The target is holo-[acyl-carrier-protein] synthase from Nitrosomonas europaea: MIYGIGTDLVDPARIASSLERYGEQFARRVLADSEWPDYLEHIKPALFLAKRFAAKEAFSKATGTGLRAPVMFGNMAVQHDSQGKPYFEFQQELAEWIGQRGITRHHLSISDELTMVSAFVVLEK

The starting binder is a 115-residue nanobody: QLQLVESGGGLVQAGGSMRLSCAASRNIIDLVLGWHRQAPGKQRELVAKITVHGIYYADSVKGRFTISRDNTKNTVYLQMNSLKVEDTAVYYCAAREITEVADYWGQGTQVTVSS

Predicted structure:
């Protein structure tokens, strides 16, 4: 059964502007620690951040709470499976919070085109 | 549904070694795999975990325990060396798909380390 869904759209140019204005402090606010090595090696840092920003915003909407502790950017990481499909890894506090709400499974899809990144999250109960 | 069956537990003297095995009912390629333990009167604690991104150990076992897997046999291992009395616990295999929130658990295997 569906617990909730969330979507978000992000213009990578706005992420690029934020990164230019605030430097790596902006990236530290978007990323979990485990995402940082991949970020540092990525040839398009604004696109990398836009995908993570969109995914995490979509998650926060799917829960119905928005970004409120423990639903915070640093408590979730976007990772990829052996076939390249994105998914979330949650730090323990957030994973426990999710489970307490009867959420059993999540699904993440990320798409990008020229000037737009979209993310979709489905939460099952 | 994922079924997990642990084996390899028993009695061992302090300083000894033991290898635990956990057979899964399906392939384990994109699973989060782990070992947990619960000593009497204590909460269950993570011992070691394999994810797509790496391997993690609790500080109390780092350098002494090694988690590994054999994808062809759908089996997860915990090699335990330099065992201490405080390692005495029921050891549980845990696994889940990367999209799932909750782990599936084995029934556990007792490890007893005698002084």

Residues are numbered sequentially along each chain, without an antibody numbering scheme. The site spans target strands carrying Gln79 to Asp81, Tyr87 to Phe90 and Thr104 to His107, plus adjoining loop residues and a helix carrying Ala95 and Ile98.

The nanobody's CDR3 loop lies against one of those strands, with Thr99 and Val101 making backbone hydrogen bonds to target His106 and Thr104. From CDR2, His53 reaches target Gln79 and Tyr87, and from CDR1, Asp30 hydrogen-bonds to target Ser82.

Each step mutates the best design so far, which we call the parent. All structures and effects here are computed predictions, plausible but not verified by measurement.

## Step 1: Proline at 98

Applied to this binder, mutating isoleucine 98 to proline is predicted to benefit binding. The binder's Ile98 rests against target Asp81 and Tyr87. Proline keeps only the Tyr87 contact, and binder Glu97 loses its salt bridge to target Arg105.

Lost contacts hardly explain a gain. Proline restricts the backbone, though, so it may hold CDR3 in a shape suited to the target strand. This variant becomes the parent.

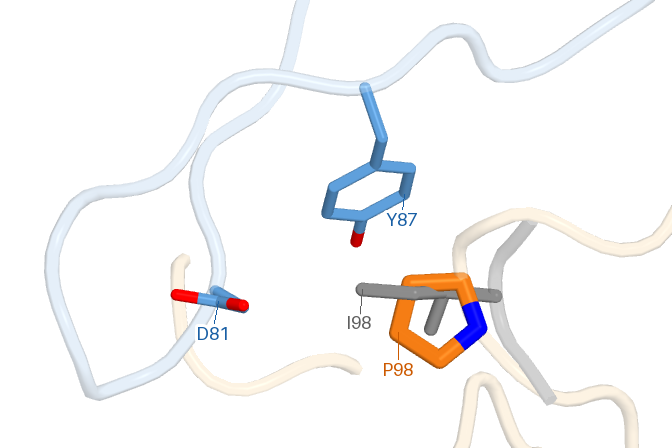
Isoleucine 98 to proline, with the old side chain in gray, the new one in orange, and target Asp81 and Tyr87 in blue. Dashes in these pictures mark polar contacts in a single prediction; the text follows the consensus of the predictions, so the two can differ.

## Step 2: Glutamine at 100

After glutamate 100 to glutamine, the modelled interface is plausibly more stable. Glu100 forms a salt bridge with target Arg105. The neutral glutamine lies against that arginine instead, and binder Glu97 recovers its own bridge to it. The two glutamates may have been competing for one positive charge. Gln100 is carried forward.

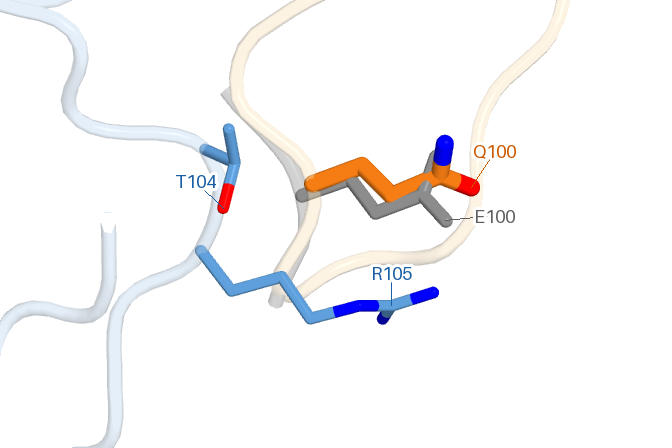
Glutamate 100 to glutamine, beside target Thr104 and Arg105.

## Step 3: Tryptophan at 97

Once glutamate 97 is changed to tryptophan, the binder is expected to grip about as tightly as the parent. The salt bridge to target Arg105 goes, and the indole finds no lasting partner. Binder Thr99 and Gln100 also let go of Arg105, while His53 gains a hydrogen bond to target Gln79. It is unclear why the losses cost so little. The parent keeps Glu97.

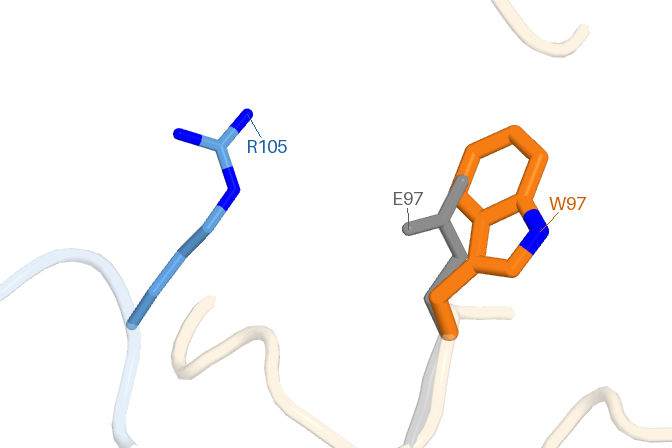
Glutamate 97 to tryptophan, with target Arg105.

## Step 4: Phenylalanine at 98

Mutating proline 98 to phenylalanine is predicted to be severely detrimental to binding. Pro98 sits against target Tyr87, but with phenylalanine the binder cannot be placed reliably on the target. Since isoleucine and proline both fit here, the aromatic ring may simply be too bulky. Pro98 stays.

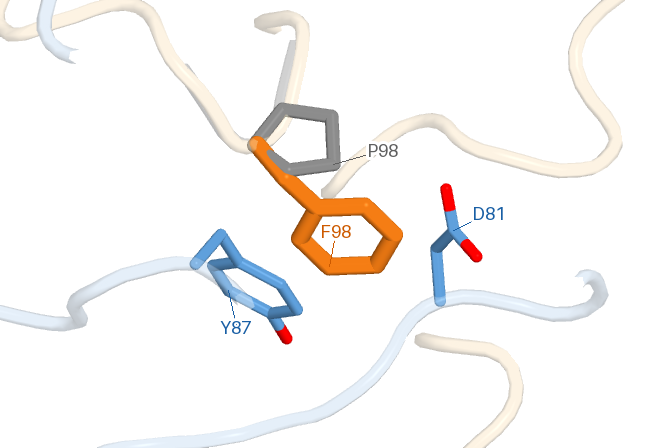
Proline 98 to phenylalanine, with target Asp81 and Tyr87.

## Step 5: Alanine at 52

With valine 52 mutated to alanine, the computed interface is plausibly as stable as before. In CDR2, Val52 touches target Ser82, whereas the smaller alanine touches target Asp81. Binder His53 gains a hydrogen bond to target Gln79, and binder Asp30 loses its bond to the Ser82 backbone. These small trades may cancel out, and the parent is unchanged.

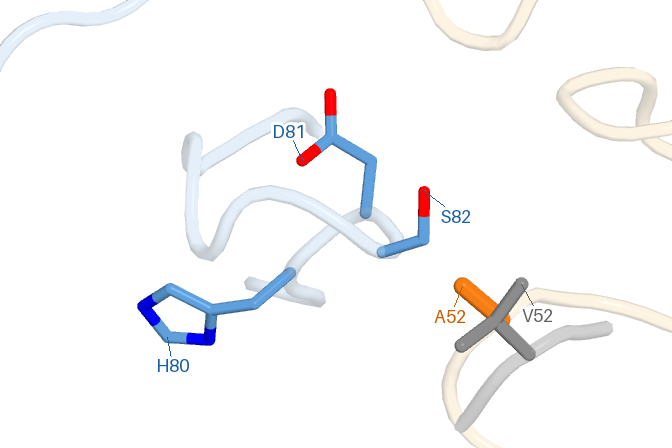
Valine 52 to alanine, near target His80, Asp81 and Ser82.

## Step 6: Glutamine at 99

After threonine 99 to glutamine, the binder's predicted grip roughly matches the parent's. Glutamine gives up threonine's hydrogen bond to target Arg105, but leans on target His106 and preserves the backbone bonds to it. Among other shifts, binder Val101 loses touch with target Ile103. Position 99 seems to work mainly through its backbone, which would explain the tolerance. Thr99 is retained.

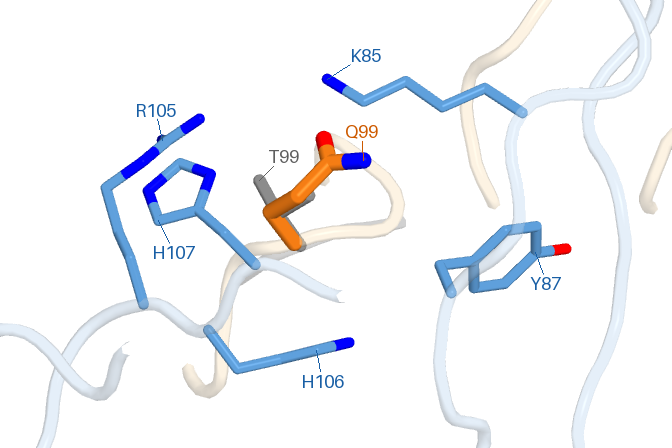
Threonine 99 to glutamine, among target Tyr87, Arg105, His106 and His107.

## Step 7: Leucine at 101

In this binder, valine 101 to leucine is predicted to harm binding. Val101 nestles against target Ile98, Ile103 and Thr104, a largely hydrophobic patch where helix meets strand. Leucine keeps the backbone bond to Thr104 but trades Ile103 for target Ala95, and binder Gln100 comes off target Arg105. Leucine branches farther from the backbone than valine does, which may suit this patch less well. The parent stands.

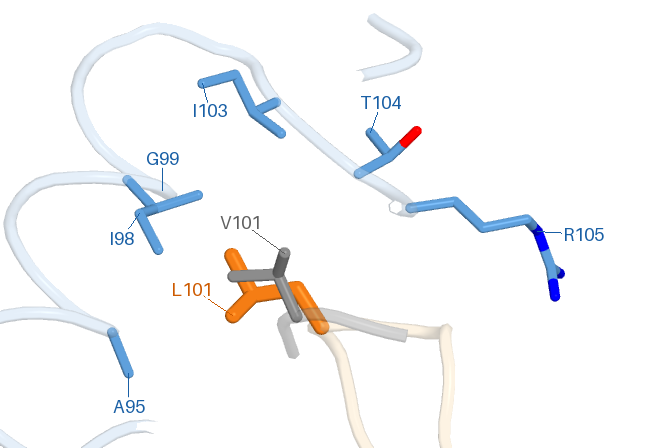
Valine 101 to leucine, with target Ala95, Ile98, Ile103 and Thr104.

## Step 8: Tyrosine at 53

The modelled interface after histidine 53 to tyrosine is plausibly less stable. In the parent, His53 hydrogen-bonds to target Asp38 and rests on target Gln79. Tyrosine does both and also presses against Asp38, while binder Tyr56 picks up target Ser34 and Gln79. The added contacts do not account for the decline, a reminder that touching more need not mean fitting better. His53 stays.

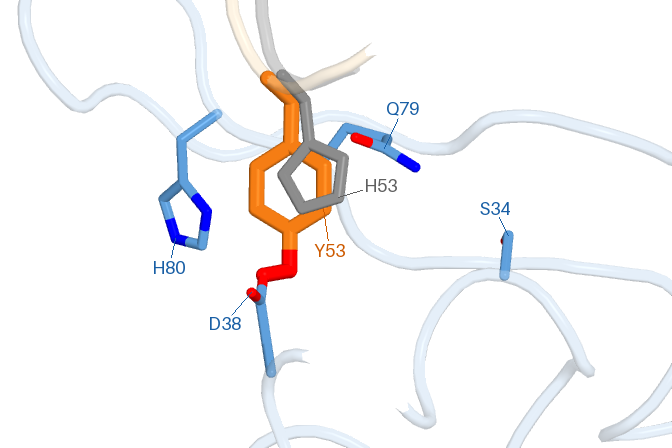
Histidine 53 to tyrosine, near target Ser34, Asp38, Gln79 and His80.

## Step 9: Phenylalanine at 96

Once arginine 96 is mutated to phenylalanine, the binder is expected to hold the target far more loosely than the parent does. Arg96, in CDR3, forms a salt bridge with target Glu89. Phenylalanine cannot pair with that charge, and the variant has no trustworthy bound arrangement. The bridge may be an anchor, although the ring's shape could also be at fault. Arg96 is kept.

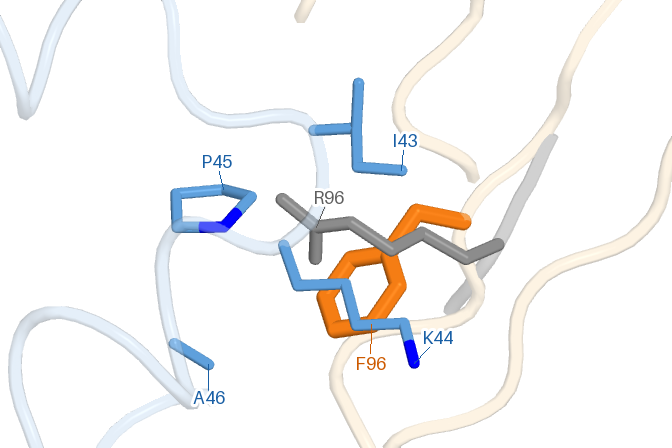
Arginine 96 to phenylalanine, with the parent overlaid on the variant's pose and target Ile43, Lys44, Pro45 and Ala46 drawn.

## Step 10: Aspartate at 97

Changing glutamate 97 to aspartate is predicted to be detrimental to binding. Aspartate is one carbon shorter but still bridges to target Arg105. Over in CDR2, His53 loses its hydrogen bond to target Asp38 and settles against target His80. The shorter reach may shift the whole binder, so matching the charge appears not to be enough. The parent is unchanged.

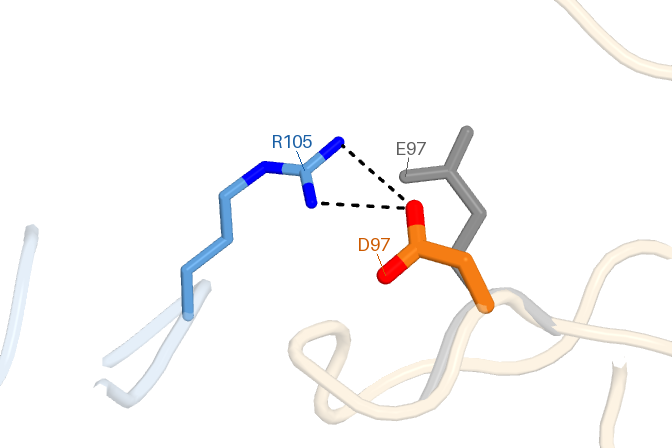
Glutamate 97 to aspartate, beside target Arg105.

## Step 11: Tyrosine at 97

Following glutamate 97 to tyrosine, the computed interface looks less stable. The salt bridge to target Arg105 disappears, and tyrosine makes no consistent contact in its place. Binder Thr99 loses its hydrogen bond to Arg105, and binder His53 swaps its bond to target Asp38 for bonds to Gln79 and His80. Tryptophan also drops the bridge at no clear cost, so that loss alone cannot explain this result. Glu97 stays.

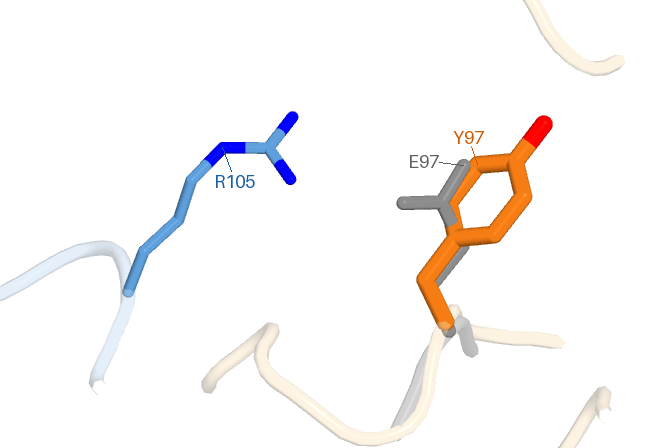
Glutamate 97 to tyrosine, with target Arg105.

## Step 12: Tyrosine at 51, phenylalanine at 101

With threonine 51 to tyrosine and valine 101 to phenylalanine made together, the predicted grip is far looser than the parent's. Thr51 only grazes target Gln79, Tyr87 and Glu89, while Val101 sits in the hydrophobic patch. The double mutant finds no dependable position on the target. Either ring could be too large for its space, and this step cannot tell which. Neither is kept.

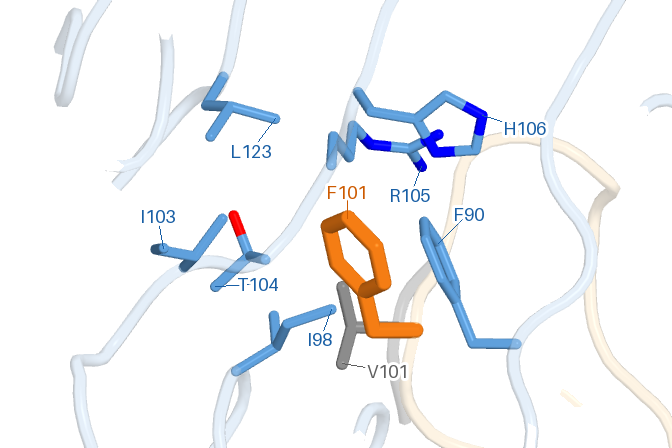
Valine 101 to phenylalanine, among target Phe90, Ile98, Ile103 and Thr104.

## Step 13: Leucine at 100

Applied to the parent, glutamine 100 to leucine is predicted to weaken binding. Both side chains lie along target Arg105. Farther away, binder Asp30 loses its hydrogen bonds to target Ser82, and binder His53 leaves target Asp38 for His80. A polar amide may suit the charged arginine's surroundings better than a hydrocarbon does, though the distant losses could matter as much. Gln100 remains.

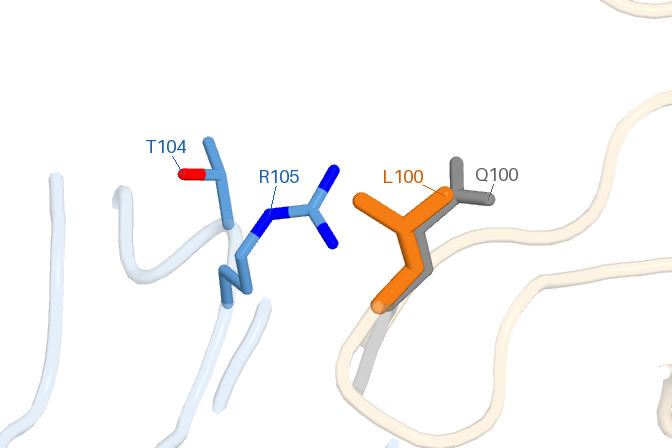
Glutamine 100 to leucine, beside target Thr104 and Arg105.

## Step 14: Asparagine at 103

The modelled interface after aspartate 103 to asparagine is plausibly a little more stable. This CDR3 position has no persistent contact with the target before or after, so contacts offer no explanation. Removing a negative charge might subtly alter the loop's shape or electrostatics. Asn103 joins the parent.

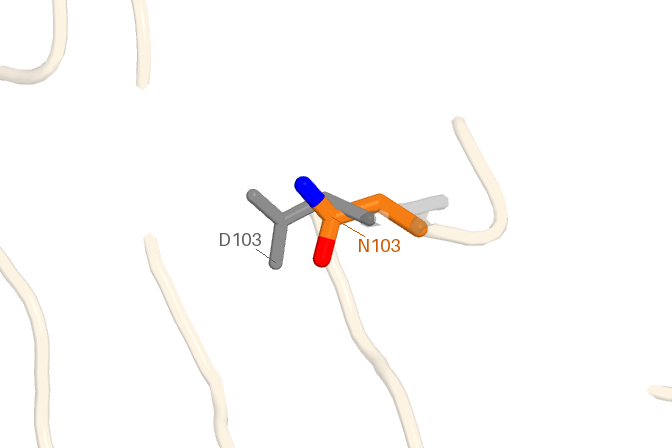
Aspartate 103 to asparagine, with no target residue near enough to draw.

## Step 15: Tyrosine at 53, with Asn103 in place

When histidine 53 to tyrosine is made in the updated parent, the binder is expected to grip more loosely. As in step 8, tyrosine keeps histidine's contacts with target Asp38 and Gln79 and adds packing against Asp38. The neighbours rearrange, with binder Tyr56 replacing Thr51 as a hydrogen-bond partner of Gln79, and binder Val32 moving from target Glu89 to Tyr87. No single change clearly explains the result, and the mutation is set aside.

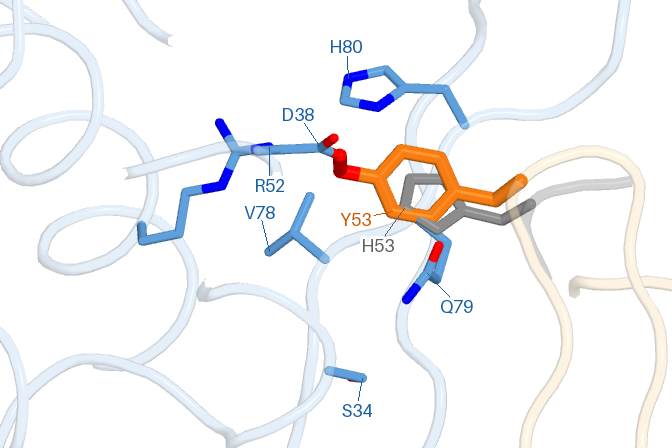
Histidine 53 to tyrosine, among target Ser34, Asp38, Arg52, Gln79 and His80.

## Step 16: Isoleucine at 101

Mutating valine 101 to isoleucine is predicted to be beneficial for binding. Isoleucine preserves valine's contacts with target Ile98, Ile103 and Thor104, including the backbone bond, and also reaches target Phe90.

Unlike leucine, it branches at the same carbon as valine. It therefore probably keeps valine's fit while its extra carbon fills more of the hydrophobic patch. Ile101 is carried forward.

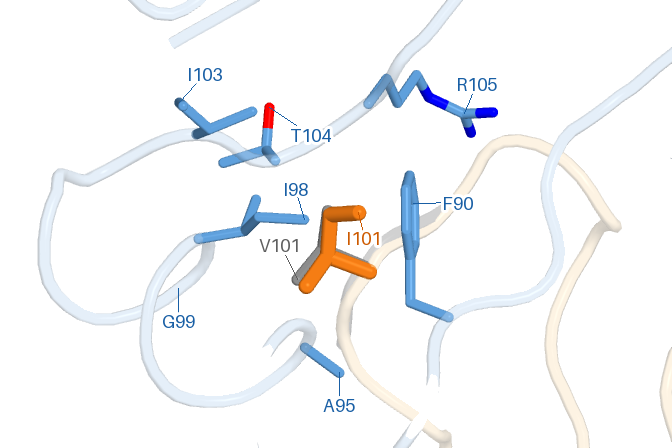
Valine 101 to isoleucine, with target Phe90, Ile98, Ile103 and Thr104.

## Step 17: Tyrosine at 53, threonine at 54

After histidine 53 to tyrosine together with glycine 54 to threonine, the computed interface looks slightly more stable. Tyr53 now lies against target His80, leaving histidine's partners Asp38 and Gln79. Thr54 brushes Gln79, where glycine has no regular contact. Binder Thr51 loses its hydrogen bond to Gln79, and binder Thr99 gains contact with target His107.

Tyrosine alone fares worse in earlier parents, so Thr54 may steer the ring to a better spot. Threonine is never tested alone, however, and the parent now has Ile101. The two mutations are kept as a pair.

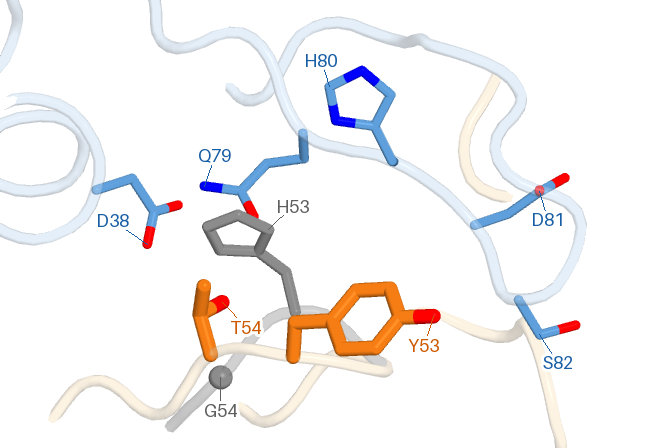
Histidine 53 to tyrosine and glycine 54 to threonine, near target Asp38, Gln79 and His80.

## Step 18: Glutamate at 30

Once aspartate 30 is changed to glutamate, the binder is predicted to hold on less tightly than the parent. Both acids hydrogen-bond to target Ser82 and sit near the like charge of target Asp81. Glutamate adds packing against Ser82, but binder Val52 loses contact with Asp81, and binder Thr99 with target His107. The longer side chain may nudge the other loops out of place. Asp30 stays.

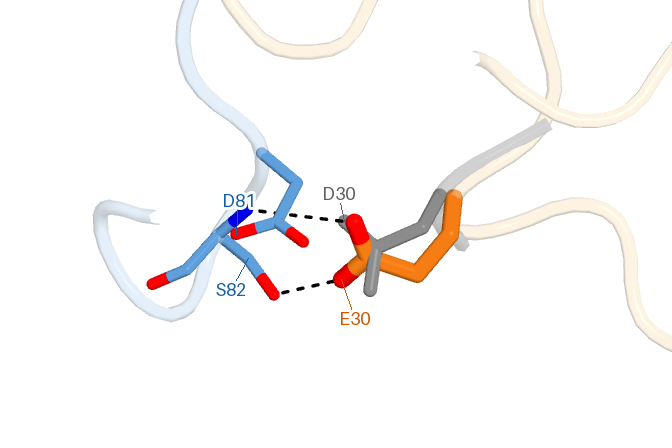
Aspartate 30 to glutamate, beside target Asp81 and Ser82.

## What this target wants

The best design of the series comes from step 17: QLQLVESGGGLVQAGGSMRLSCAASRNIIDLVLGWHRQAPGKQRELVAKITVYTIYYADSVKGRFTISRDNTKNTVYLQMNSLKVEDTAVYYCAAREPTQIANYWGQGTQVTVSS

It differs from the start by Tyr53, Thr54, Pro98, Gln100, Ile101 and Asn103. It is predicted to bind far better, and its interface is modelled with confidence.

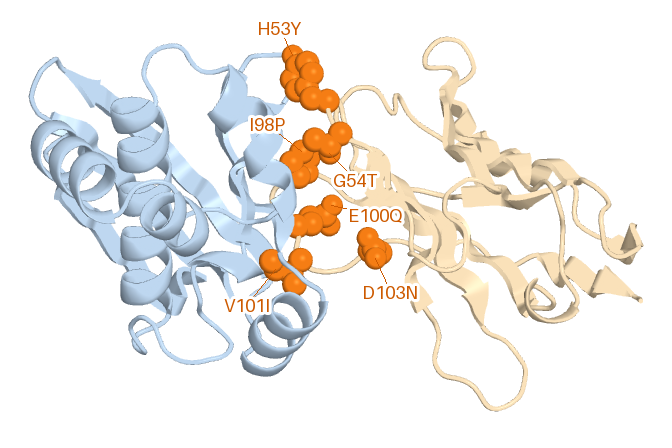
The whole final complex, with the target in pale blue, the binder in pale orange and the side chains that differ from the start as orange spheres.

The predictions favor a CDR3 whose backbone pairs with target Thr104 and His106 through binder positions 101 and 99. Position 101 does best with a beta-branched hydrophobic residue, especially isoleucine, which reaches target Phe90. Position 99 accepts threonine or glutamine. Next to it, the favored residues are a compact proline at 98 against target Tyr87 and a neutral, polar glutamine at 100 along target Arg105.

Around that core, the predictions support keeping binder Arg96 opposite target Glu89 and the short Asp30 at target Ser82. Nothing tried beats binder Glu97 beside Arg105, although tryptophan roughly ties it. Binder Asn103 and the Tyr53 and Thr54 pair bring small gains.

The changes to avoid, on these predictions, are phenylalanine at 96 or 98 and the combined aromatics at 51 and 101. Smaller penalties come with leucine at 100 or 101, aspartate or tyrosine at 97, glutamate at 30, and tyrosine at 53 on its own.